Biochemist: What surface does this antibody Fv cover on riboflavin kinase from Devosia riboflavina? Here are the sequences.

Target: MGIRLSGCVIHGDKRGRKLGFPTANLSIAPGVELPPDGVYSCIVWLPGQTTHHGATASVGNNPTFDDVKERRVEIYIHDFDGTLYGHELNICLLTRLRDMRRFSGLDDLTGQTERDVAQSRAMLAHHALTGLLP

Starting antibody: VH: QVQLVESGGGVVQPGRSLRLSCTASGFTFSDYGMHWVRQAPAKGLEWVAIISWDGDDKWYADSVKGRFTFSRDNSQDTLYLQLNSLRPEDTAVYYCAREGIYWSDYSFDSWGQGTMVTVSS VL: AIRMTQSPSSFSASTGDRVTITCRASQDISKYVAWYQQKSGKAPKFLIYYASTLQSGVPSRFSGSGSGTDFTLTINSLQSEDFATYYCQQYDTWPLTFGQGTRVEIT

Computed backbone of the complex, before any changes:
């Protein structure tokens, strides 16, 4: 039920911090198959924990100069404000909420992010996720 | 209304330098990464360089790496491209271009009208 | 670098024709393709991003499709103002690269 991924939290481009919603950027091993690009409801297990947090994830391109196809997974963990750099996270991508889109400015992006998070929370409230392990 | 206006082009001899500028208006300049794209006469488009929204990160095409330097002044809504050690193959119209606001969006929704750089002896 | 190959290089068409331009990437680039229209002496104009999404203000006769390596720009019912050169651009991998262009001439 859903797509299981793991990866190490790395530094992003700092844009999420400027917008007031910090995100974790996951380094996903080359060659790992990812679902179609877009925004997903998901759950995440923090390091050493067996209980999960709700989250909202973006899967998209990650340009590199080595011609290796890479994808970026950026995660906003609901109700969490700690630091995770260098730690490995386990996640499960659940419902695809929307495709990638272009934004007309930061207000548009922030508004869409708020709607995505609200939709993710609603979807997670309706799933039977109790007892799921990493 | 988004506007980008390039300036600083001209005719120079090989080995000389030019400094291009791009002045932005109609949007919050400091929110966007910016690019230079060039087009040789009667040729296609070639990406030249990118600078991040805050100016901290810059990347260059191999054809110009080590010779061109990209910078921005967010207090003046202005981009600069320093073109050093110019070669005849650098002859082109140089466009500044704006990327999308989100980290995955490196398509160019706004372009200036370009400034012509001619390098000939 | 990812090579973007457009075809045809040029062709002539009449007003009202359906025009199809293809762009092939040298590797899988998902849907990270944009299309631009450039008229002689002008800057490129943004038409389509993410392979198939029209930019605001672009006429509905333009459409894009494709994923992976093969992409298409279609102009349904060509108009006289559509005489131009069209470029695809990938933004999956650095460096960003453009196709060599397709020149559409109206007879």

Structural biologist: It covers loops and neighboring stretches of strand and helix. The target offers basic side chains, including Lys14, Arg15, Lys69, Arg71 and Arg102, alongside acidic Asp37 and Glu74 and nonpolar patches around Phe65 and Phe103. Numbering runs sequentially along each chain, without an antibody scheme. All structures and outcomes here are computed predictions, and none is measured in a lab.

Biochemist: What happens with heavy S104Y plus light D28E and D92E?

Structural biologist: Originally, heavy Ser104 hydrogen-bonds through its backbone to target Asn61, light Asp28 grazes target Lys69, and light Asp92 pairs with target Arg71. Predicted binding is about the same, so the starting design remains the baseline. The tyrosine keeps the backbone bond and reaches target Met100 and Arg101, while both glutamates engage Lys69. Heavy Tyr102 loses its contact with Met100, so gains may simply offset losses.

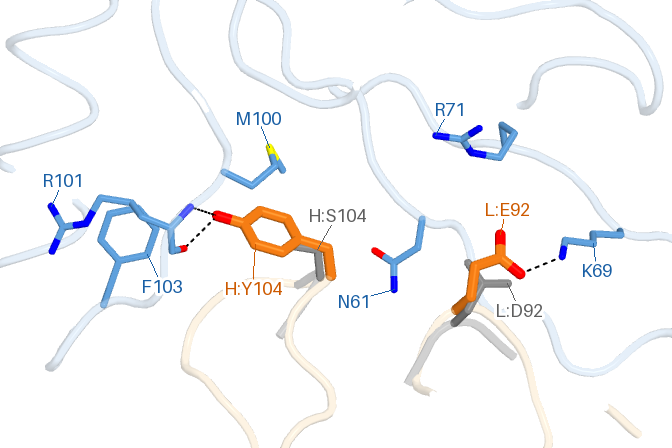
Light D92E and heavy S104Y near target Asn61, Lys69, Arg71 and Met100, with old side chains gray, new ones orange and target residues blue. Dashes in these pictures mark polar contacts in a single prediction; the text counts only contacts that most of the models share.

Biochemist: And heavy E99T with light L96P?

Structural biologist: Heavy Glu99 forms a salt bridge with target Arg15, and light Leu96 has no consistent target contact. This mutant is predicted to bind far worse. Its placement is too uncertain to read contacts from, though proline might distort light CDR3 by restricting its backbone.

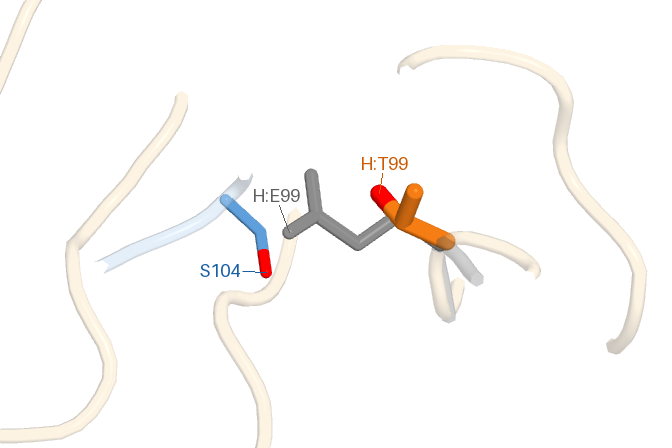
Heavy E99T near target Ser104, with the old binder superimposed on the new pose.

Biochemist: What about heavy E99T with light S30D?

Structural biologist: The same bridge to Arg15 is at stake, while light Ser30 only brushes target Asp37 and Arg71. The modelled interaction gets stronger, and this becomes the baseline. Light Asp30 bridges to target Lys69 and Arg71, which may outweigh repulsion from Asp37. Heavy Thr99 gives up the bridge and just skims target Arg102. Neither substitution can take sole credit.

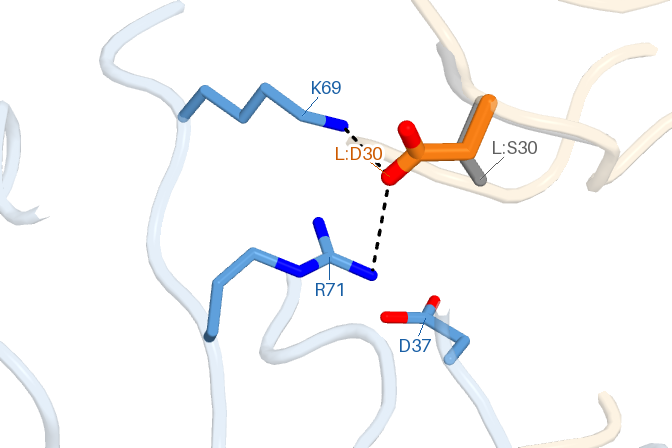
Light S30D beside target Asp37, Lys69 and Arg71.

Biochemist: How does heavy S107H with light D30S fare?

Structural biologist: Heavy Ser107 hydrogen-bonds to target Arg102, and light Asp30 holds those salt bridges. The pair is predicted to weaken binding greatly, and no reliable arrangement emerges. A bulky histidine may fit poorly beside the arginine, compounding the removal of the aspartate.

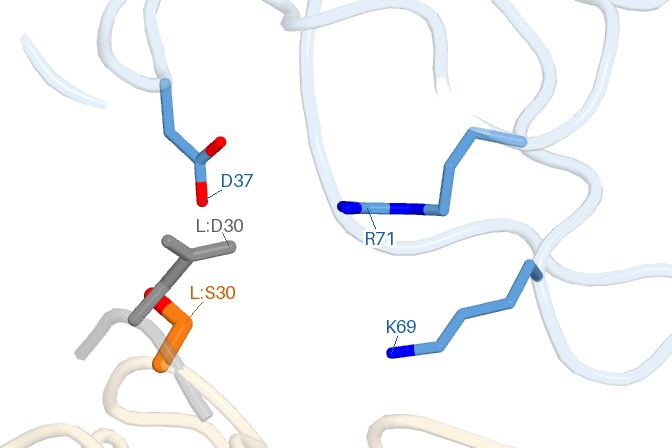
Light D30S with target Asp37, Lys69 and Arg71.

Biochemist: And light D30S with light L96I?

Structural biologist: Light Asp30 pairs with target Lys69 and Arg71, whereas light Leu96 has no regular partner on the target. The mutant is predicted to bind worse. The serine only grazes target Asp37 and the isoleucine adds no lasting contact, so the lost bridges are a plausible cause in this background.

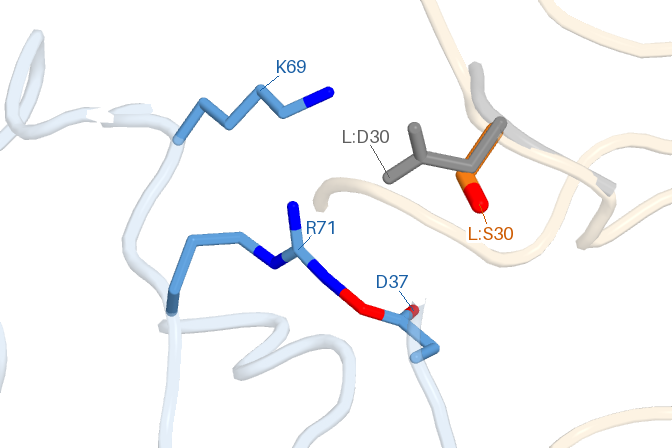
Target Asp37, Lys69 and Arg71 around light D30S.

Biochemist: What does light Y50W do alone?

Structural biologist: Light Tyr50 rests against target Met100. The substitution is predicted to be harmless, but is not kept. Tryptophan makes the same contact, suggesting either aromatic ring serves, although heavy Ser104 loses its backbone bond to target Asn61.

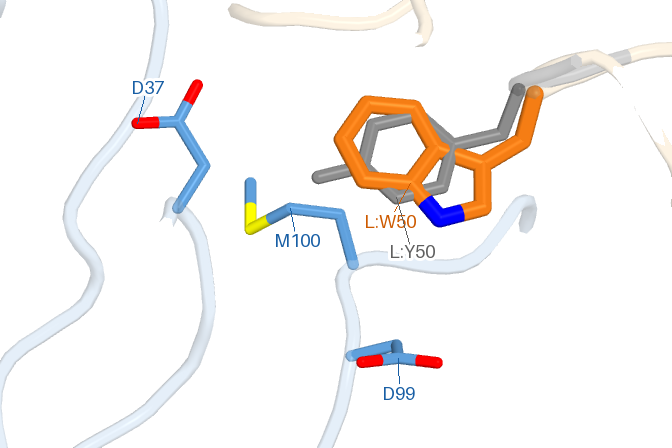
Light Y50W near target Asp37, Asp99 and Met100.

Biochemist: What about heavy T99E with light D30S and T93K?

Structural biologist: Heavy Thr99 skims target Arg102, light Asp30 has its bridges, and light Thr93 lightly touches target Pro63, Thr64 and Asp67. The modelled interaction gets much weaker. The new lysine sits near target Arg71, and light Asp92 loses a bridge to target Lys69, on top of those lost with Asp30. Since the other substitutions merely restore the starting sequence, repulsion at the lysine probably adds to the damage.

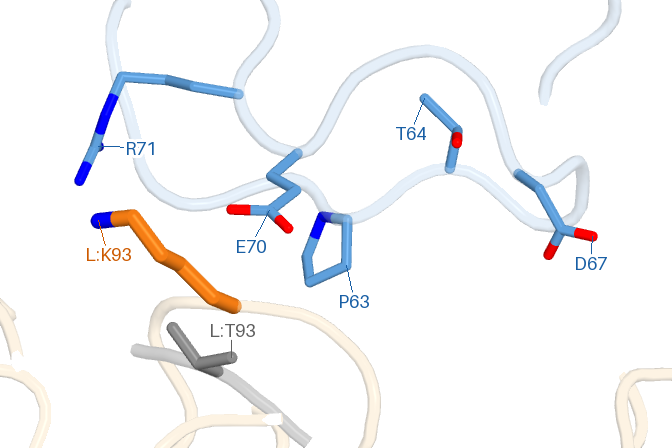
Light T93K among target Pro63, Thr64, Asp67, Glu70 and Arg71.

Biochemist: Suppose heavy T99E and light D30S come with heavy I50F instead?

Structural biologist: Heavy Ile50 has no persistent target contact, and the other two start as before. This combination is predicted to diminish binding. The phenylalanine finds no steady partner, and the glutamate and serine make only glancing contacts, so apparently nothing makes up for the missing bridges.

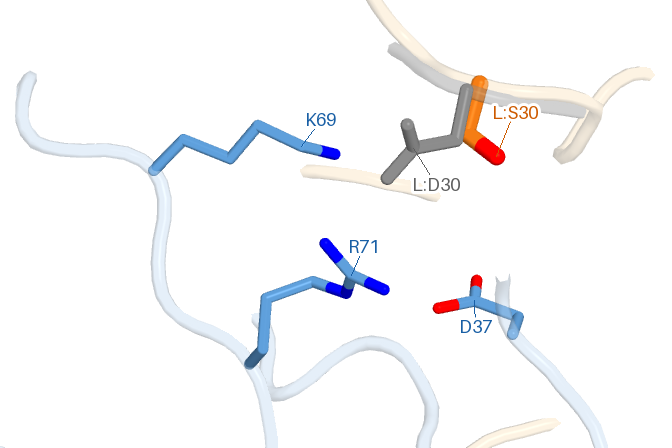
Light D30S shown against target Asp37, Lys69 and Arg71.

Biochemist: And heavy I50F and T99S with light D30S and L96I?

Structural biologist: Of the residues replaced, only light Asp30 engages the target firmly, through Lys69 and Arg71. The mutant is predicted to bind better, and all four substitutions enter the baseline. Light Ser30 now hydrogen-bonds to target Lys69, light Asp28 lies against that lysine, and heavy Trp53 bonds to target Asp13. So the aspartate at light position 30 is dispensable here. Heavy Ser99 is the only ingredient not seen before, but it is not isolated and hardly touches the target. The contacts explain little; internal packing may reposition the loops.

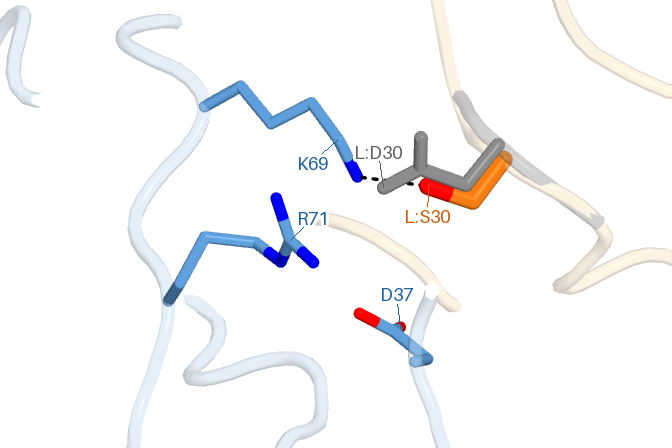
The light D30S site with target Asp37, Lys69 and Arg71.

Biochemist: What follows from heavy F50I with light Y50K?

Structural biologist: Heavy Phe50 lacks a steady target contact, while light Tyr50 leans on target Met100. The pair is predicted to be very harmful. Yet the lysine bridges to target Asp99 and bonds to the Met100 backbone, and the isoleucine reaches target Phe65. Meanwhile heavy Trp103 and Tyr106 lose their packing against target Arg72 and Pro63, respectively. Those losses may outweigh the new contacts, though either substitution could be responsible.

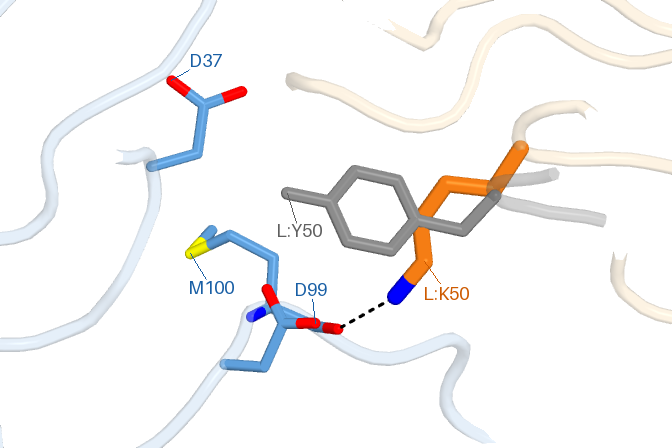
Light Y50K beside target Asp37, Asp99 and Met100.

Biochemist: How about heavy S104G?

Structural biologist: In this baseline, heavy Ser104 just brushes target Asn61 and Met100. The modelled interaction is essentially unchanged, and serine stays. Glycine makes a backbone bond to Asn61, while light Tyr50 loses its packing with Met100. Together with the earlier tyrosine, this suggests the side chain matters little.

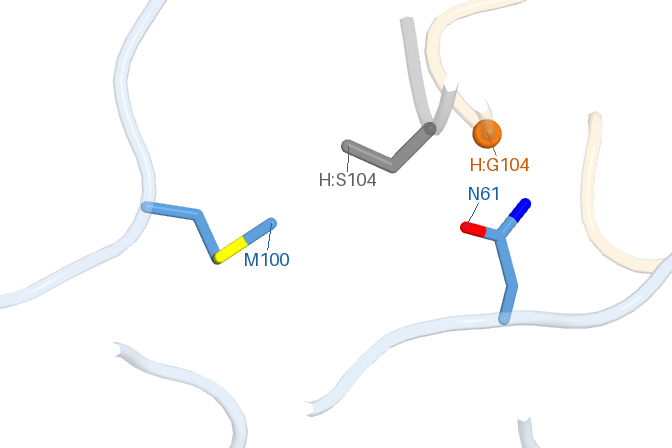
Heavy S104G near target Asn61 and Met100.

Biochemist: And heavy S107D with light W94L?

Structural biologist: Heavy Ser107 hydrogen-bonds to target Arg102. Light Trp94 covers target Pro63, Thr64 and Phe65, with a backbone bond to Thr64. The pair is predicted to boost binding slightly and joins the baseline. Aspartate forms a salt bridge with Arg102, and leucine preserves the tryptophan's contacts. Charge pairing is a reasonable explanation, but the substitutions are not separated, and other heavy CDR3 contacts shift too.

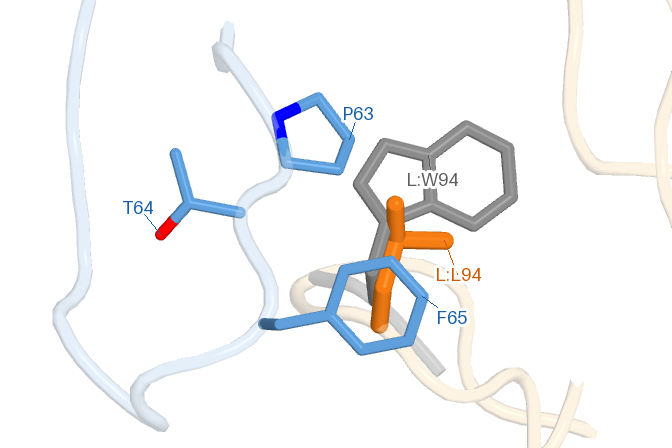
Light W94L against target Pro63, Thr64 and Phe65.

Biochemist: What does heavy Y102N do?

Structural biologist: Heavy Tyr102 hydrogen-bonds to target Glu74 and sits against target Leu109. The mutant is predicted to bind worse. Asparagine touches target Phe103 instead, and heavy Trp103 loses contact with target Ser58 and Val59. The shorter side chain probably cannot span the polar and nonpolar partners that tyrosine reaches.

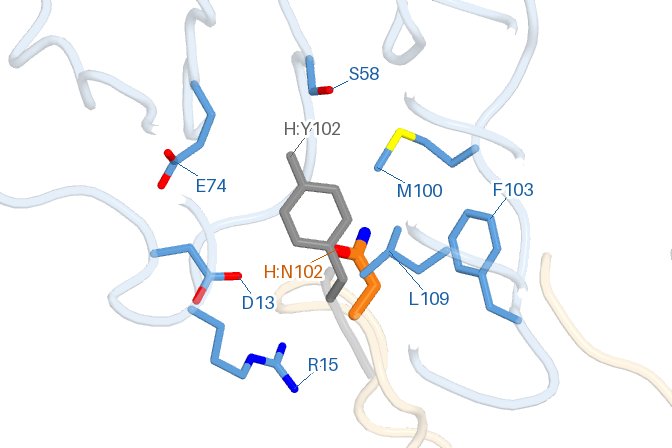
Heavy Y102N among target Ser58, Glu74, Phe103 and Leu109.

Biochemist: And heavy D56W?

Structural biologist: Heavy Asp56 forms a salt bridge with target Lys14. The substitution is predicted to weaken binding sharply. Tryptophan finds no stable contact, and heavy Asp54 also loses its bridge to Lys14, suggesting that the two aspartates hold this lysine together.

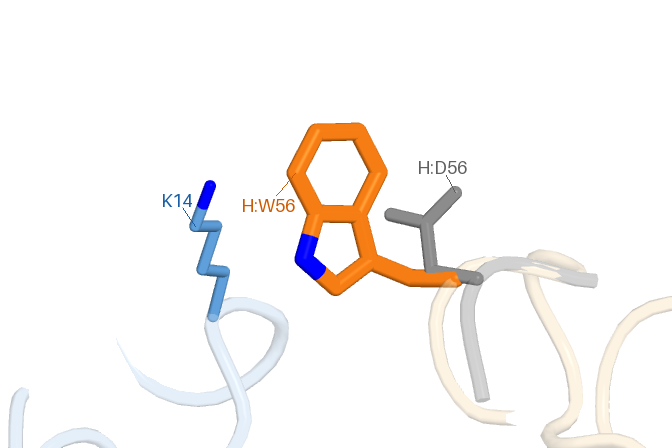
Heavy D56W beside target Lys14.

Biochemist: Which design comes out best overall?

Structural biologist: The one carrying heavy I50F, E99S and S107D with light W94L and L96I. It is predicted to bind far better than the starting antibody, and its interface is modelled with confidence.

Final antibody: VH: QVQLVESGGGVVQPGRSLRLSCTASGFTFSDYGMHWVRQAPAKGLEWVAFISWDGDDKWYADSVKGRFTFSRDNSQDTLYLQLNSLRPEDTAVYYCARSGIYWSDYDFDSWGQGTMVTVSS VL: AIRMTQSPSSFSASTGDRVTITCRASQDISKYVAWYQQKSGKAPKFLIYYASTLQSGVPSRFSGSGSGTDFTLTINSLQSEDFATYYCQQYDTLPITFGQGTRVEIT

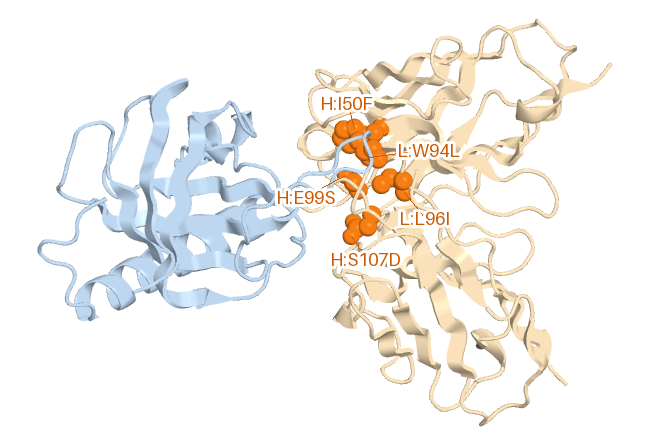
The whole final complex, with the target pale blue, the binder pale orange and side chains that differ from the start as orange spheres.

Biochemist: So what does this target want from a binder?

Structural biologist: The predictions favor acidic side chains facing its basic ones: heavy Asp54 and Asp56 at target Lys14, heavy Asp107 and Asp109 at target Arg102, and light Asp92 at target Lys69. Between these sites they favor large side chains, with heavy Ile101, Tyr102 and Trp103 covering the surface around target Glu74, Phe103 and Leu109. The target's Pro63 to Phe65 loop accepts leucine or tryptophan at light 94, and light 50 suits an aromatic ring. Several of these preferences rest on modelled contacts alone.

Heavy 104 is tolerant, and the choice at light 30 depends on context, with serine favored alongside heavy Phe50, heavy Ser99 and light Ile96. The predictions argue against tryptophan at heavy 56 and asparagine at heavy 102. Less certainly, because they come in combinations, they also disfavor lysine at light 50 or 93, histidine at heavy 107 and proline at light 96.